The surface this nanobody covers on its target, a DUF1048 domain-containing protein from unclassified Bacillota, is mostly helical, with a hydrophobic patch, a row of glutamates and a loop at one edge. All structures and outcomes here are model predictions, so experiments might show different effects on binding.

Target: MVEELMNRYWDMAMESGPDLEGFVKRAAAGEFGPVSRADITAFLREVEAITIANIETKASEGGVFARMKDEVIQETRAQINELIEKYGEM

Starting nanobody: QVQLQESGGGLVQPGGSLRLSCAASGTILGYYRAGWYRQAPGKERELVASILLLGRTKYAESVEGRFTISRDNVKNTLYLQMNSLKPEDTAMYYCRDDSTESWGQGTQVTVSS

Here is the predicted structure of the unmutated complex.
């Protein structure tokens, strides 16, 4: 289930831009079939890990990306935790 | 130096709608975040809406529920859909992203009967 959610999310993100909360709402509403709160949590943790890795890679370019890295990582973690509280298992 | 190009402003009646666009050629728009700002005559420039890396949006309280920020990564374009416009929304509107070092010319929005 998590791999299927990952594939669907990245396809959507590439077509129309990222909208993680919108995607999780659709998953929680059953649009992709039965999805447990544990599945949503595992999916969100994987998105978090990939996103943080991408932020770190972008920060290696220096400049504004390096200066903003810690703030953007904190914003990412906060959004992921909020979605896990709302739709996942906390 | 590349500047972002704002467009889509105009004169509209109260209750009307406008869609603003912000584009840049040859530059990826707002990798971490991007936003729309506005400045009315004699006032400070204020944040209207922003969109973050994972698509989370933030809005000024005065526009929440009426304005929608979005982005199209294929067209490298940031949008602001403005509905239920009020005279107090009259301002010059600007876009900005992570890489922008200076403000552009902006696009004027005037809401008047």
């Amino acid at each position: 289930m998590v791999e299927e959610l990952m594939n669907r999310y990245w396809d959507m993100a590439m077509e129309s831009g990222p909208d993680l909360e919108g995607f999780v709402k659709r998953a929680a509403a059953g649009e992709f079939g039965p999805v447990s709160r544990a599945d949503i949590t595992a999916f969100l943790r994987e998105v978090e890990a990939i996103t943080i890795a991408n932020i770190e890679t972008k920060a290696s370019e220096g400049g504004v990306f390096a200066r903003m890295k810690d703030e953007v990582i904190q914003e990412t973690r906060a959004q992921i935790n909020e979605l896990i509280e709302k739709y996942g298992e906390m | 130096q590349v500047q972002l190009q704002e467009s889509g402003g105009g004169l509209v009646q109260p209750g009307g709608s406008l869609r603003l666009s912000c584009a840049a050629s040859g530059t990826i728009l707002g990798y971490y975040r991007a936003g729309w700002y506005r400045q009315a005559p004699g006032k400070e420039r204020e944040l209207v809406a922003s969109i973050l890396l994972l698509g989370r949006t933030k809005y000024a309280e005065s526009v929440e529920g009426r304005f929608t920020i979005s982005r199209d990564n294929v067209k490298n374009t940031l949008y602001l859909q403005m509905n239920s416009l009020k005279p107090e929304d009259t301002a010059m509107y600007y876009c900005r992203d992570d890489s922008t070092e200076s403000w552009g010319q902006g696009t004027q929005v005037t809401v008047s009967s």

Residues are numbered sequentially along each chain, not by an antibody scheme. Each step is compared with the reference, the best design so far, which at first is the starting nanobody.

## Step 1: position 52

With phenylalanine in place of Leu52 in the binder's CDR2, predicted recognition of the target is about equal to that of the reference. Leucine only grazes the target's Glu75, while the ring rests against both Glu75 and Val72. The added contact brings no clear benefit, and the edit is not kept.

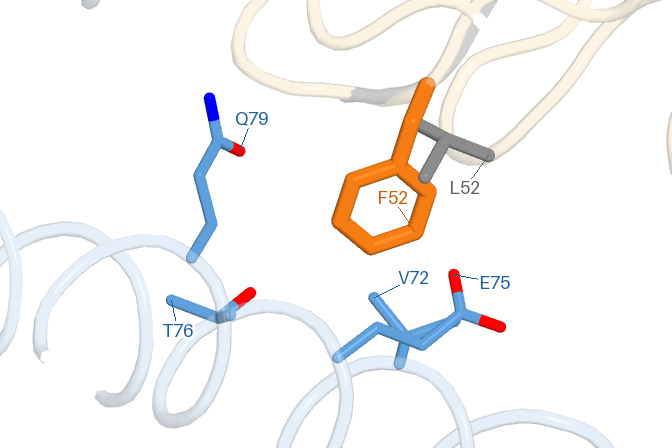
Phenylalanine in place of Leu52 near the target's Val72, Glu75 and Gln79, with the old side chain gray, the new one orange and target residues blue. Each close-up shows one of several predicted models, with close polar atoms joined by dashes; only those that persist from model to model count as bonds in the text.

## Step 2: positions 33, 54 and 55

The variant with asparagine in place of Arg33, phenylalanine in place of Leu54 and tryptophan in place of Gly55 is dropped, as it is predicted to bind far worse. It has no reliable placement on the target. In the reference, CDR1's Arg33 forms salt bridges with the target's Glu71 and Glu75, while CDR2's Leu54 lies against Leu20, Thr51 and Gln79. Lost charge and added bulk could both contribute.

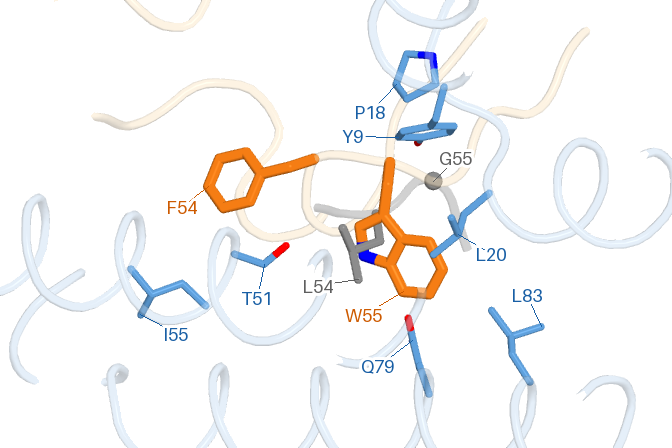
Phenylalanine in place of Leu54 and tryptophan in place of Gly55, near the target's Pro18, Leu20 and Thr51.

## Step 3: position 99

The takeaway for aspartate in place of Ser99, in CDR3, is that predicted binding holds steady. Serine has no lasting contact, whereas aspartate touches the target's Phe65. Elsewhere, the binder's Leu52 settles against the target's Glu75, and the binder's Lys58 forms a salt bridge with it. Even so, the reference stays.

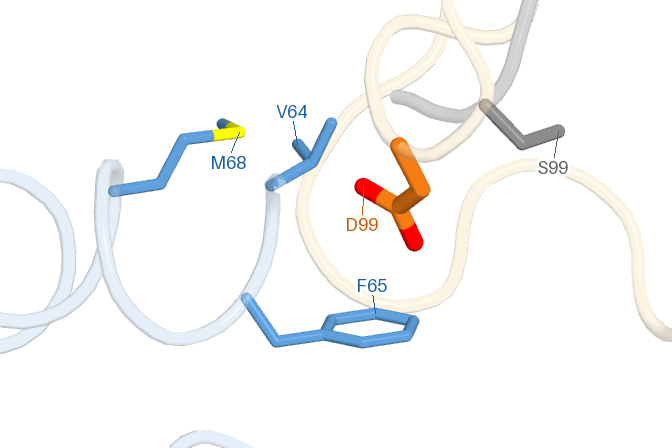
Aspartate in place of Ser99, beside the target's Val64, Phe65 and Met68.

## Step 4: positions 31, 33 and 56

Applied to the reference, glutamate in place of Tyr31, isoleucine in place of Arg33 and lysine in place of Arg56 disfavor predicted binding. The variant's position is uncertain, and it is discarded. Originally, CDR1's Tyr31 leans on the target's Lys58 and Phe65, and CDR2's Arg56 pairs with Glu82. Lysine preserves that positive charge, but isoleucine cannot replace Arg33's salt bridges, which may be part of the cost.

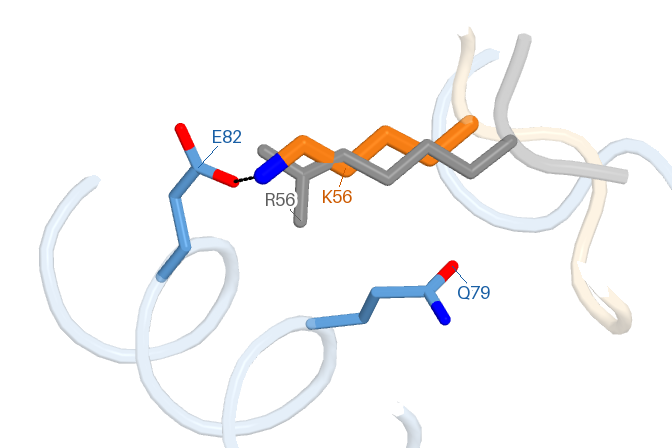
Lysine in place of Arg56, with the target's Gln79 and Glu82.

## Step 5: positions 31, 54 and 98

Tryptophan in place of Tyr31, phenylalanine in place of Leu54 and tyrosine in place of Asp98 render the binder far less sticky in the prediction. No dependable complex emerges, so none is kept. All three enlarge residues already touching the target, including CDR3's Asp98 against Met68. Crowding is plausible, but cannot be pinned on one edit.

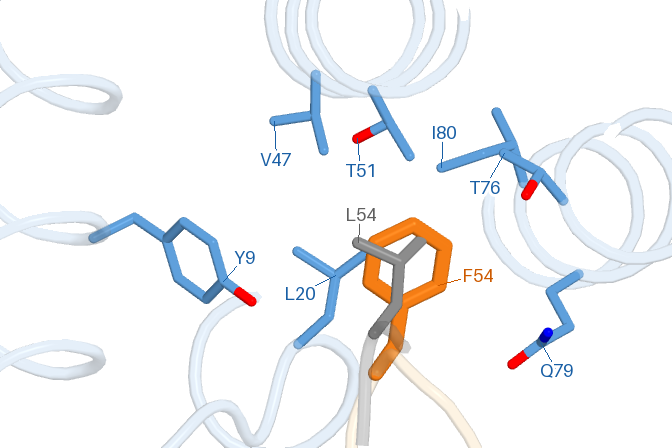
Phenylalanine in place of Leu54, among the target's Tyr9, Leu20, Val47 and Thr51.

## Step 6: position 55

With tyrosine in place of Gly55, predicted recognition is far poorer than in the reference. Glycine just brushes the target's loop at Pro18 and Asp19, and the rejected variant cannot be placed reliably. This lone edit suggests that a large side chain either lacks room here or distorts the CDR2 turn.

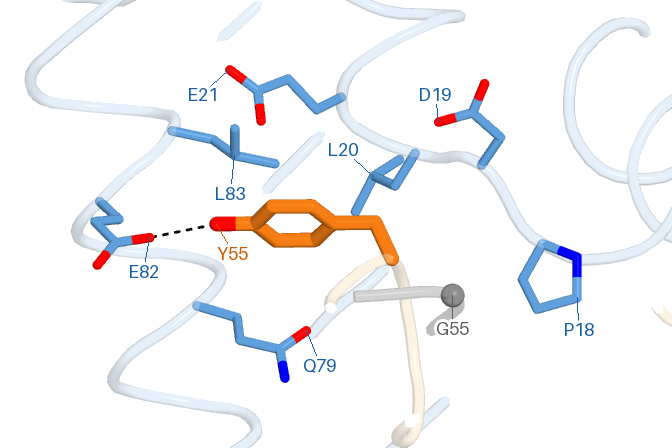
Tyrosine in place of Gly55, beside the target's Pro18, Asp19 and Leu20.

## Step 7: position 32

The variant with arginine in place of Tyr32, in CDR1, is dropped for weaker predicted binding. Tyrosine nestles among the target's Ile55, Lys58, Phe65, Met68 and Val72, and hydrogen-bonds to the backbone of Ile55 and Phe65. Arginine yields no trustworthy arrangement, probably because a flexible, charged chain suits this largely hydrophobic pocket poorly.

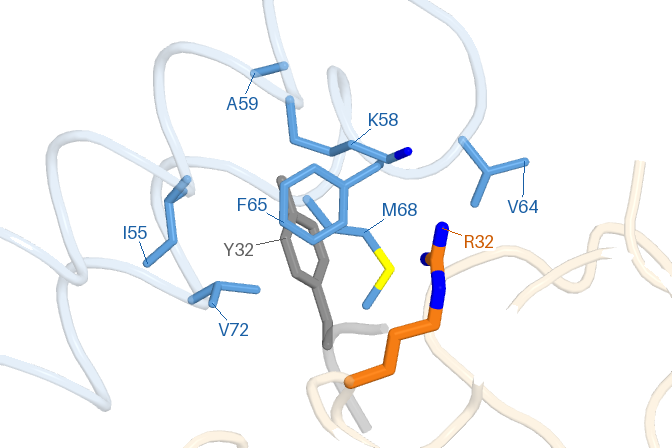
Arginine in place of Tyr32, among the target's Ile55, Lys58, Phe65 and Met68.

## Step 8: positions 52, 56 and 98

For histidine in place of Leu52, lysine in place of Arg56 and tryptophan in place of Asp98, predicted binding deteriorates sharply. The binding geometry is unresolved and the reference stands. Lysine may reach the target's Glu82 less well, or tryptophan may crowd Met68, but the contacts cannot settle the cause.

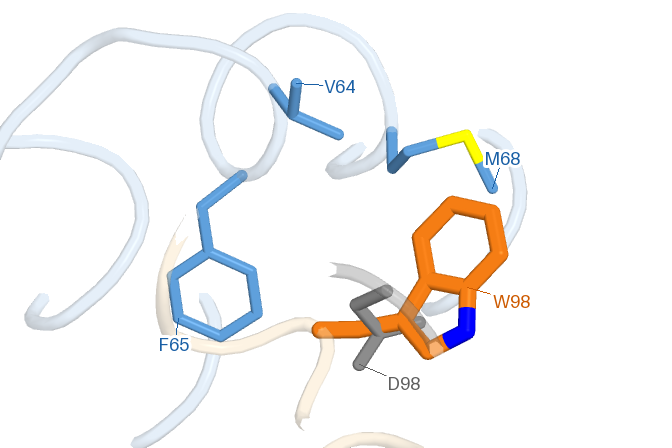
Tryptophan in place of Asp98, near the target's Val64, Phe65 and Met68.

## Step 9: positions 32, 56 and 98

Together, leucine in place of Tyr32, leucine in place of Arg56 and valine in place of Asp98 strongly disfavor predicted binding. The variant lacks a credible docking position and is set aside. It gives up both the ring in the pocket and the charge facing the target's Glu82, and extra hydrophobicity apparently does not compensate.

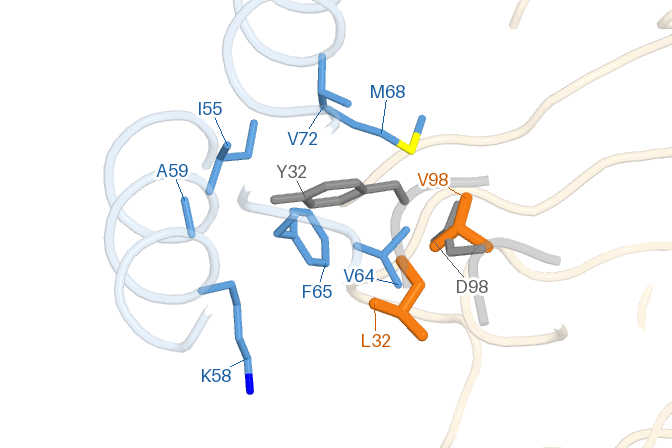
Leucine in place of Tyr32 and valine in place of Asp98, with the target's Ile55, Phe65 and Met68.

## Step 10: position 32

Isoleucine in place of Tyr32 makes the modelled binder far less sticky toward the target. Its placement is doubtful, and tyrosine stays. Hydrophobic character alone seems insufficient: a short, branched side chain probably cannot span the pocket between the target's Ile55 and Met68.

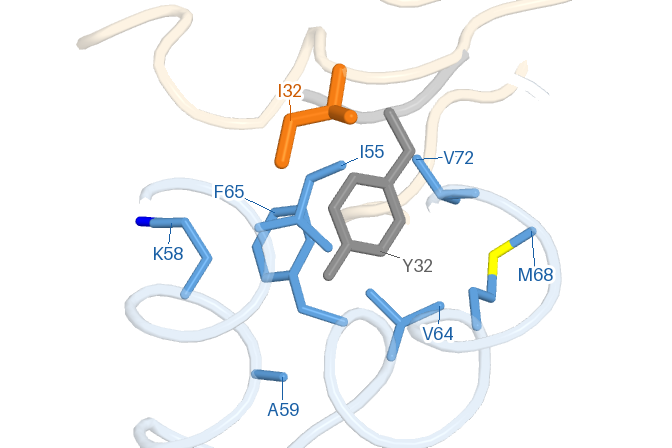
Isoleucine in place of Tyr32, among the target's Ile55, Phe65, Met68 and Val72.

## Step 11: positions 31, 32 and 55

With leucine in place of Tyr31, phenylalanine in place of Tyr32 and lysine in place of Gly55, predicted recognition is much poorer. The variant has no convincing fit and is not kept. Phenylalanine retains the ring but lacks the hydroxyl for bonding to the target's backbone. It cannot be judged separately, since position 55 also gains a long side chain.

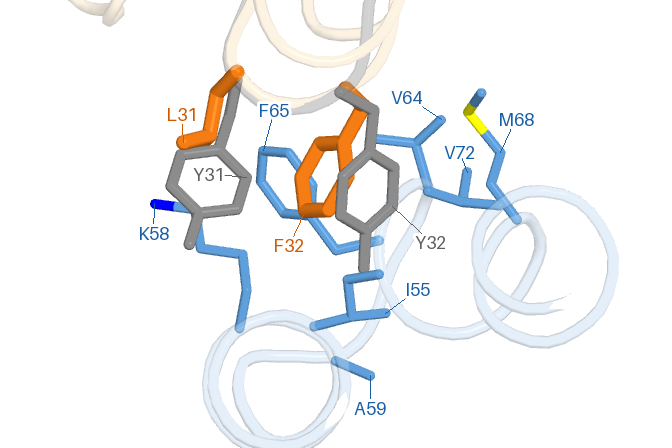
Phenylalanine in place of Tyr32 and leucine in place of Tyr31, laid onto the earlier design's pose near the target's Lys58 and Phe65.

## Step 12: positions 31, 32 and 55

The variant with serine in place of Tyr31, phenylalanine in place of Tyr32 and isoleucine in place of Gly55 is dropped, with far weaker binding predicted. Again its orientation is uncertain. Serine removes the ring beside the target's Lys58 and Phe65, though bulk at position 55 could be enough to explain the loss, as step 6 suggests.

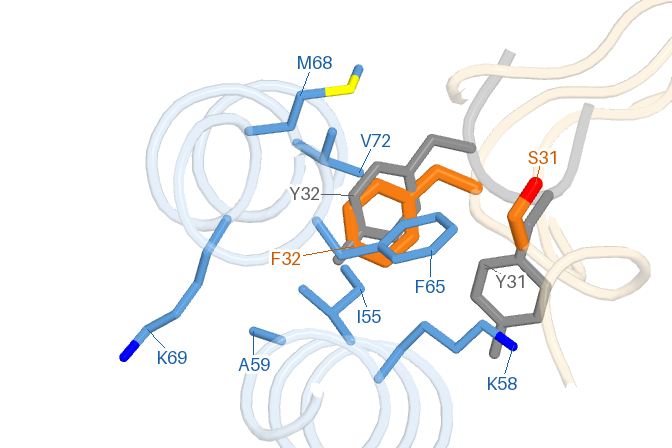
Phenylalanine in place of Tyr32 and serine in place of Tyr31, near the target's Ile55, Lys58 and Phe65.

## Step 13: positions 32, 33 and 99

With tryptophan in place of Tyr32, lysine in place of Arg33 and aspartate in place of Ser99, predicted binding improves greatly. This becomes the reference.

Tryptophan touches the same pocket residues as tyrosine without its backbone hydrogen bonds, so a broader ring may fill the space better. Lysine keeps the salt bridge to the target's Glu71, loses the one to Glu75 and lies against Met68. Aspartate again meets Phe65. The binder's Leu52, Leu53 and Leu54 gain contact with Glu75, Val72 and Val47 respectively, while its Tyr31 leaves the target's Lys58. Aspartate alone was neutral, which points toward the CDR1 pair, but neither of those edits is isolated.

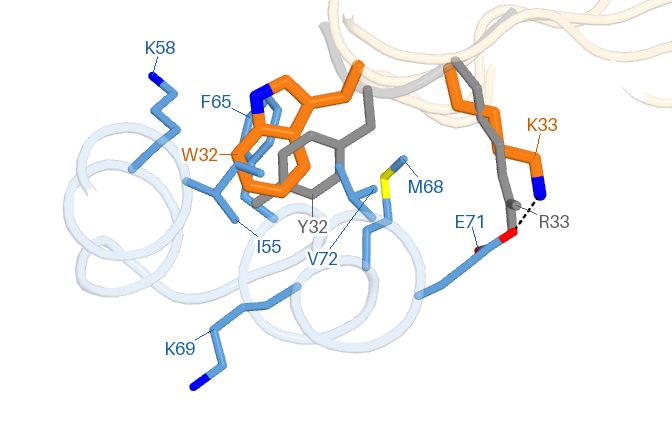
Tryptophan in place of Tyr32 and lysine in place of Arg33, with the target's Ile55, Phe65, Met68 and Glu71.

## Step 14: position 52

Applied to the new reference, phenylalanine in place of Leu52 favors predicted binding and is carried forward. Leucine touches the target's Glu75, while the ring also reaches Glu71, although the binder's Leu53 and Leu54 lose contact with Val72 and Val47. The same edit was neutral in step 1, so its value appears to depend on its neighbors, perhaps on the room left by Lys33.

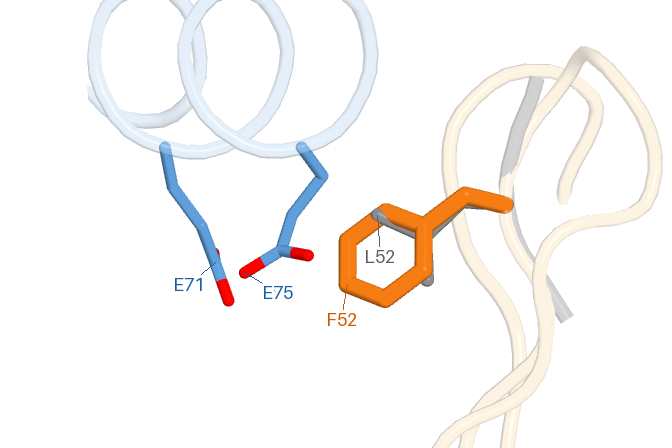
Phenylalanine in place of Leu52, with the target's Glu71 and Glu75.

## Step 15: positions 32, 54 and 99

Aspartate in place of Trp32, isoleucine in place of Leu54 and tyrosine in place of Asp99 render the binder far less sticky in the prediction. No reliable complex forms, and the reference stays. Swapping the large ring for a small charge in the hydrophobic pocket is a likely cause, though the other edits may disturb contacts with the target's Leu20 and Phe65.

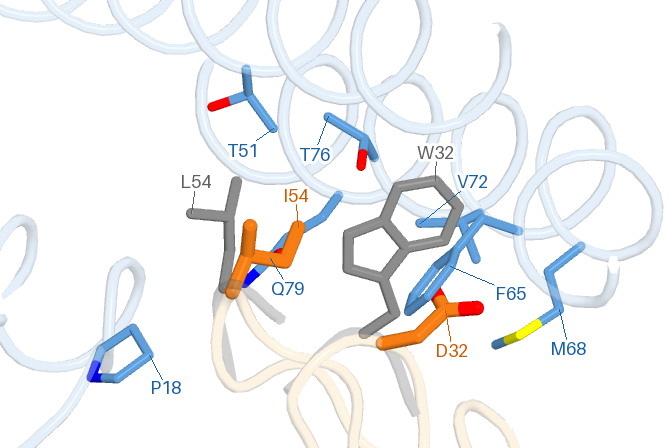
Isoleucine in place of Leu54 and aspartate in place of Trp32, laid onto the earlier design's pose near the target's Thr51, Phe65 and Met68.

## Step 16: positions 32, 54 and 56

With leucine in place of Trp32, histidine in place of Leu54 and leucine in place of Arg56, predicted recognition is poorer than in the reference. Within the pocket, Leu32 reaches only the target's Phe65 and Met68. Leu56 touches Gln79 but forfeits arginine's salt bridges to Glu75 and Glu82.

Histidine, however, keeps the contacts with the target's Leu20 and Thr51, adds Tyr9, Trp10 and Val47, and hydrogen-bonds to Tyr9 and Thr51. The variant is discarded, but its losses may mask a useful edit.

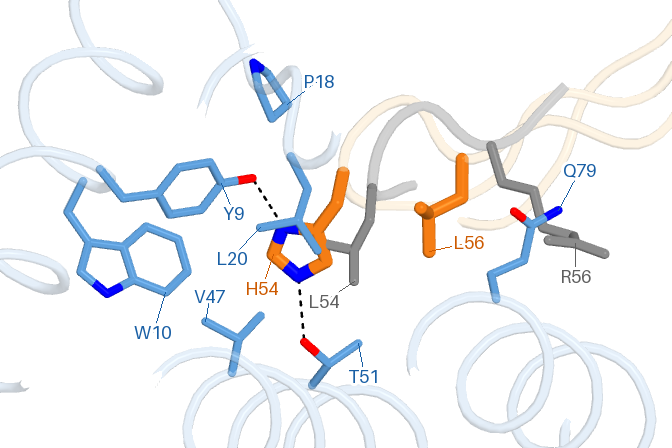
Histidine in place of Leu54 and leucine in place of Arg56, with the target's Tyr9, Trp10, Thr51 and Gln79.

## Step 17: positions 31, 54 and 55

The variant with isoleucine in place of Tyr31, histidine in place of Leu54 and serine in place of Gly55 is a keeper, predicted to bind better. Neither residue at position 31 holds a steady contact. Histidine repeats its interactions from step 16, now with Trp32 and Arg56 intact, and its backbone bonds to the target's Gln79. Serine hydrogen-bonds to the backbone of Pro18 and rests against Asp19, apparently small enough to fit. The CDR2 pair plausibly drives the gain, though no edit is tested alone.

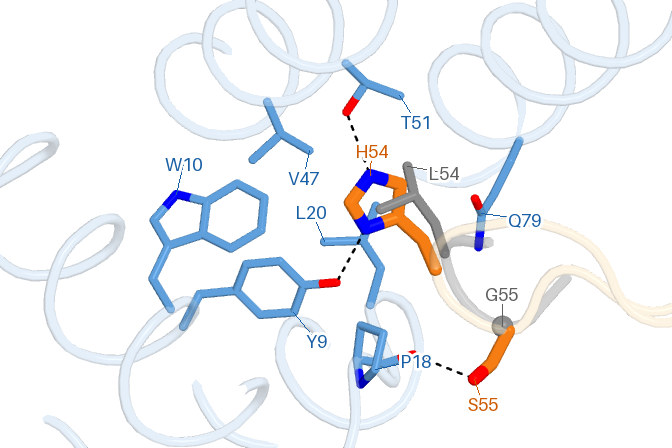
Histidine in place of Leu54 and serine in place of Gly55, with the target's Tyr9, Pro18, Leu20 and Thr51.

## What the target wants

The design from step 17 is the best overall, with a confidently modelled interface and far better predicted binding than the start. It carries Ile31, Trp32, Lys33, Phe52, His54, Ser55 and Asp99.

Final nanobody: QVQLQESGGGLVQPGGSLRLSCAASGTILGIWKAGWYRQAPGKERELVASIFLHSRTKYAESVEGRFTISRDNVKNTLYLQMNSLKPEDTAMYYCRDDDTESWGQGTQVTVSS

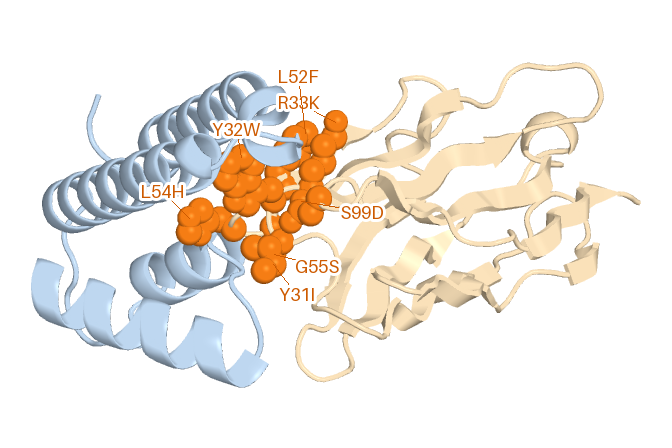
The final complex, with the target pale blue, the binder pale orange and side chains that differ from the start as orange spheres.

The predictions favor a large aromatic at binder position 32, with tryptophan filling the pocket around the target's Ile55, Phe65 and Met68. At 54 they favor histidine, a ring that can hydrogen-bond to the target's Tyr9 and Thr51, followed at 55 by a small residue such as serine against the loop. Positive charges at binder positions 33, 56 and 58 meet the target's Glu71, Glu75 and Glu82, and phenylalanine at 52 helps in that setting. At the rim, the binder's Asp99 touches Phe65 and its Glu101 pairs with Arg67, while position 31 needs no steady contact.

The predictions argue against aliphatic or charged residues at 32 and bulk at 55. Removing the positive charge at 33 or 56, placing phenylalanine at 54 and making 98 hydrophobic also look unfavorable, though these appear only in combinations.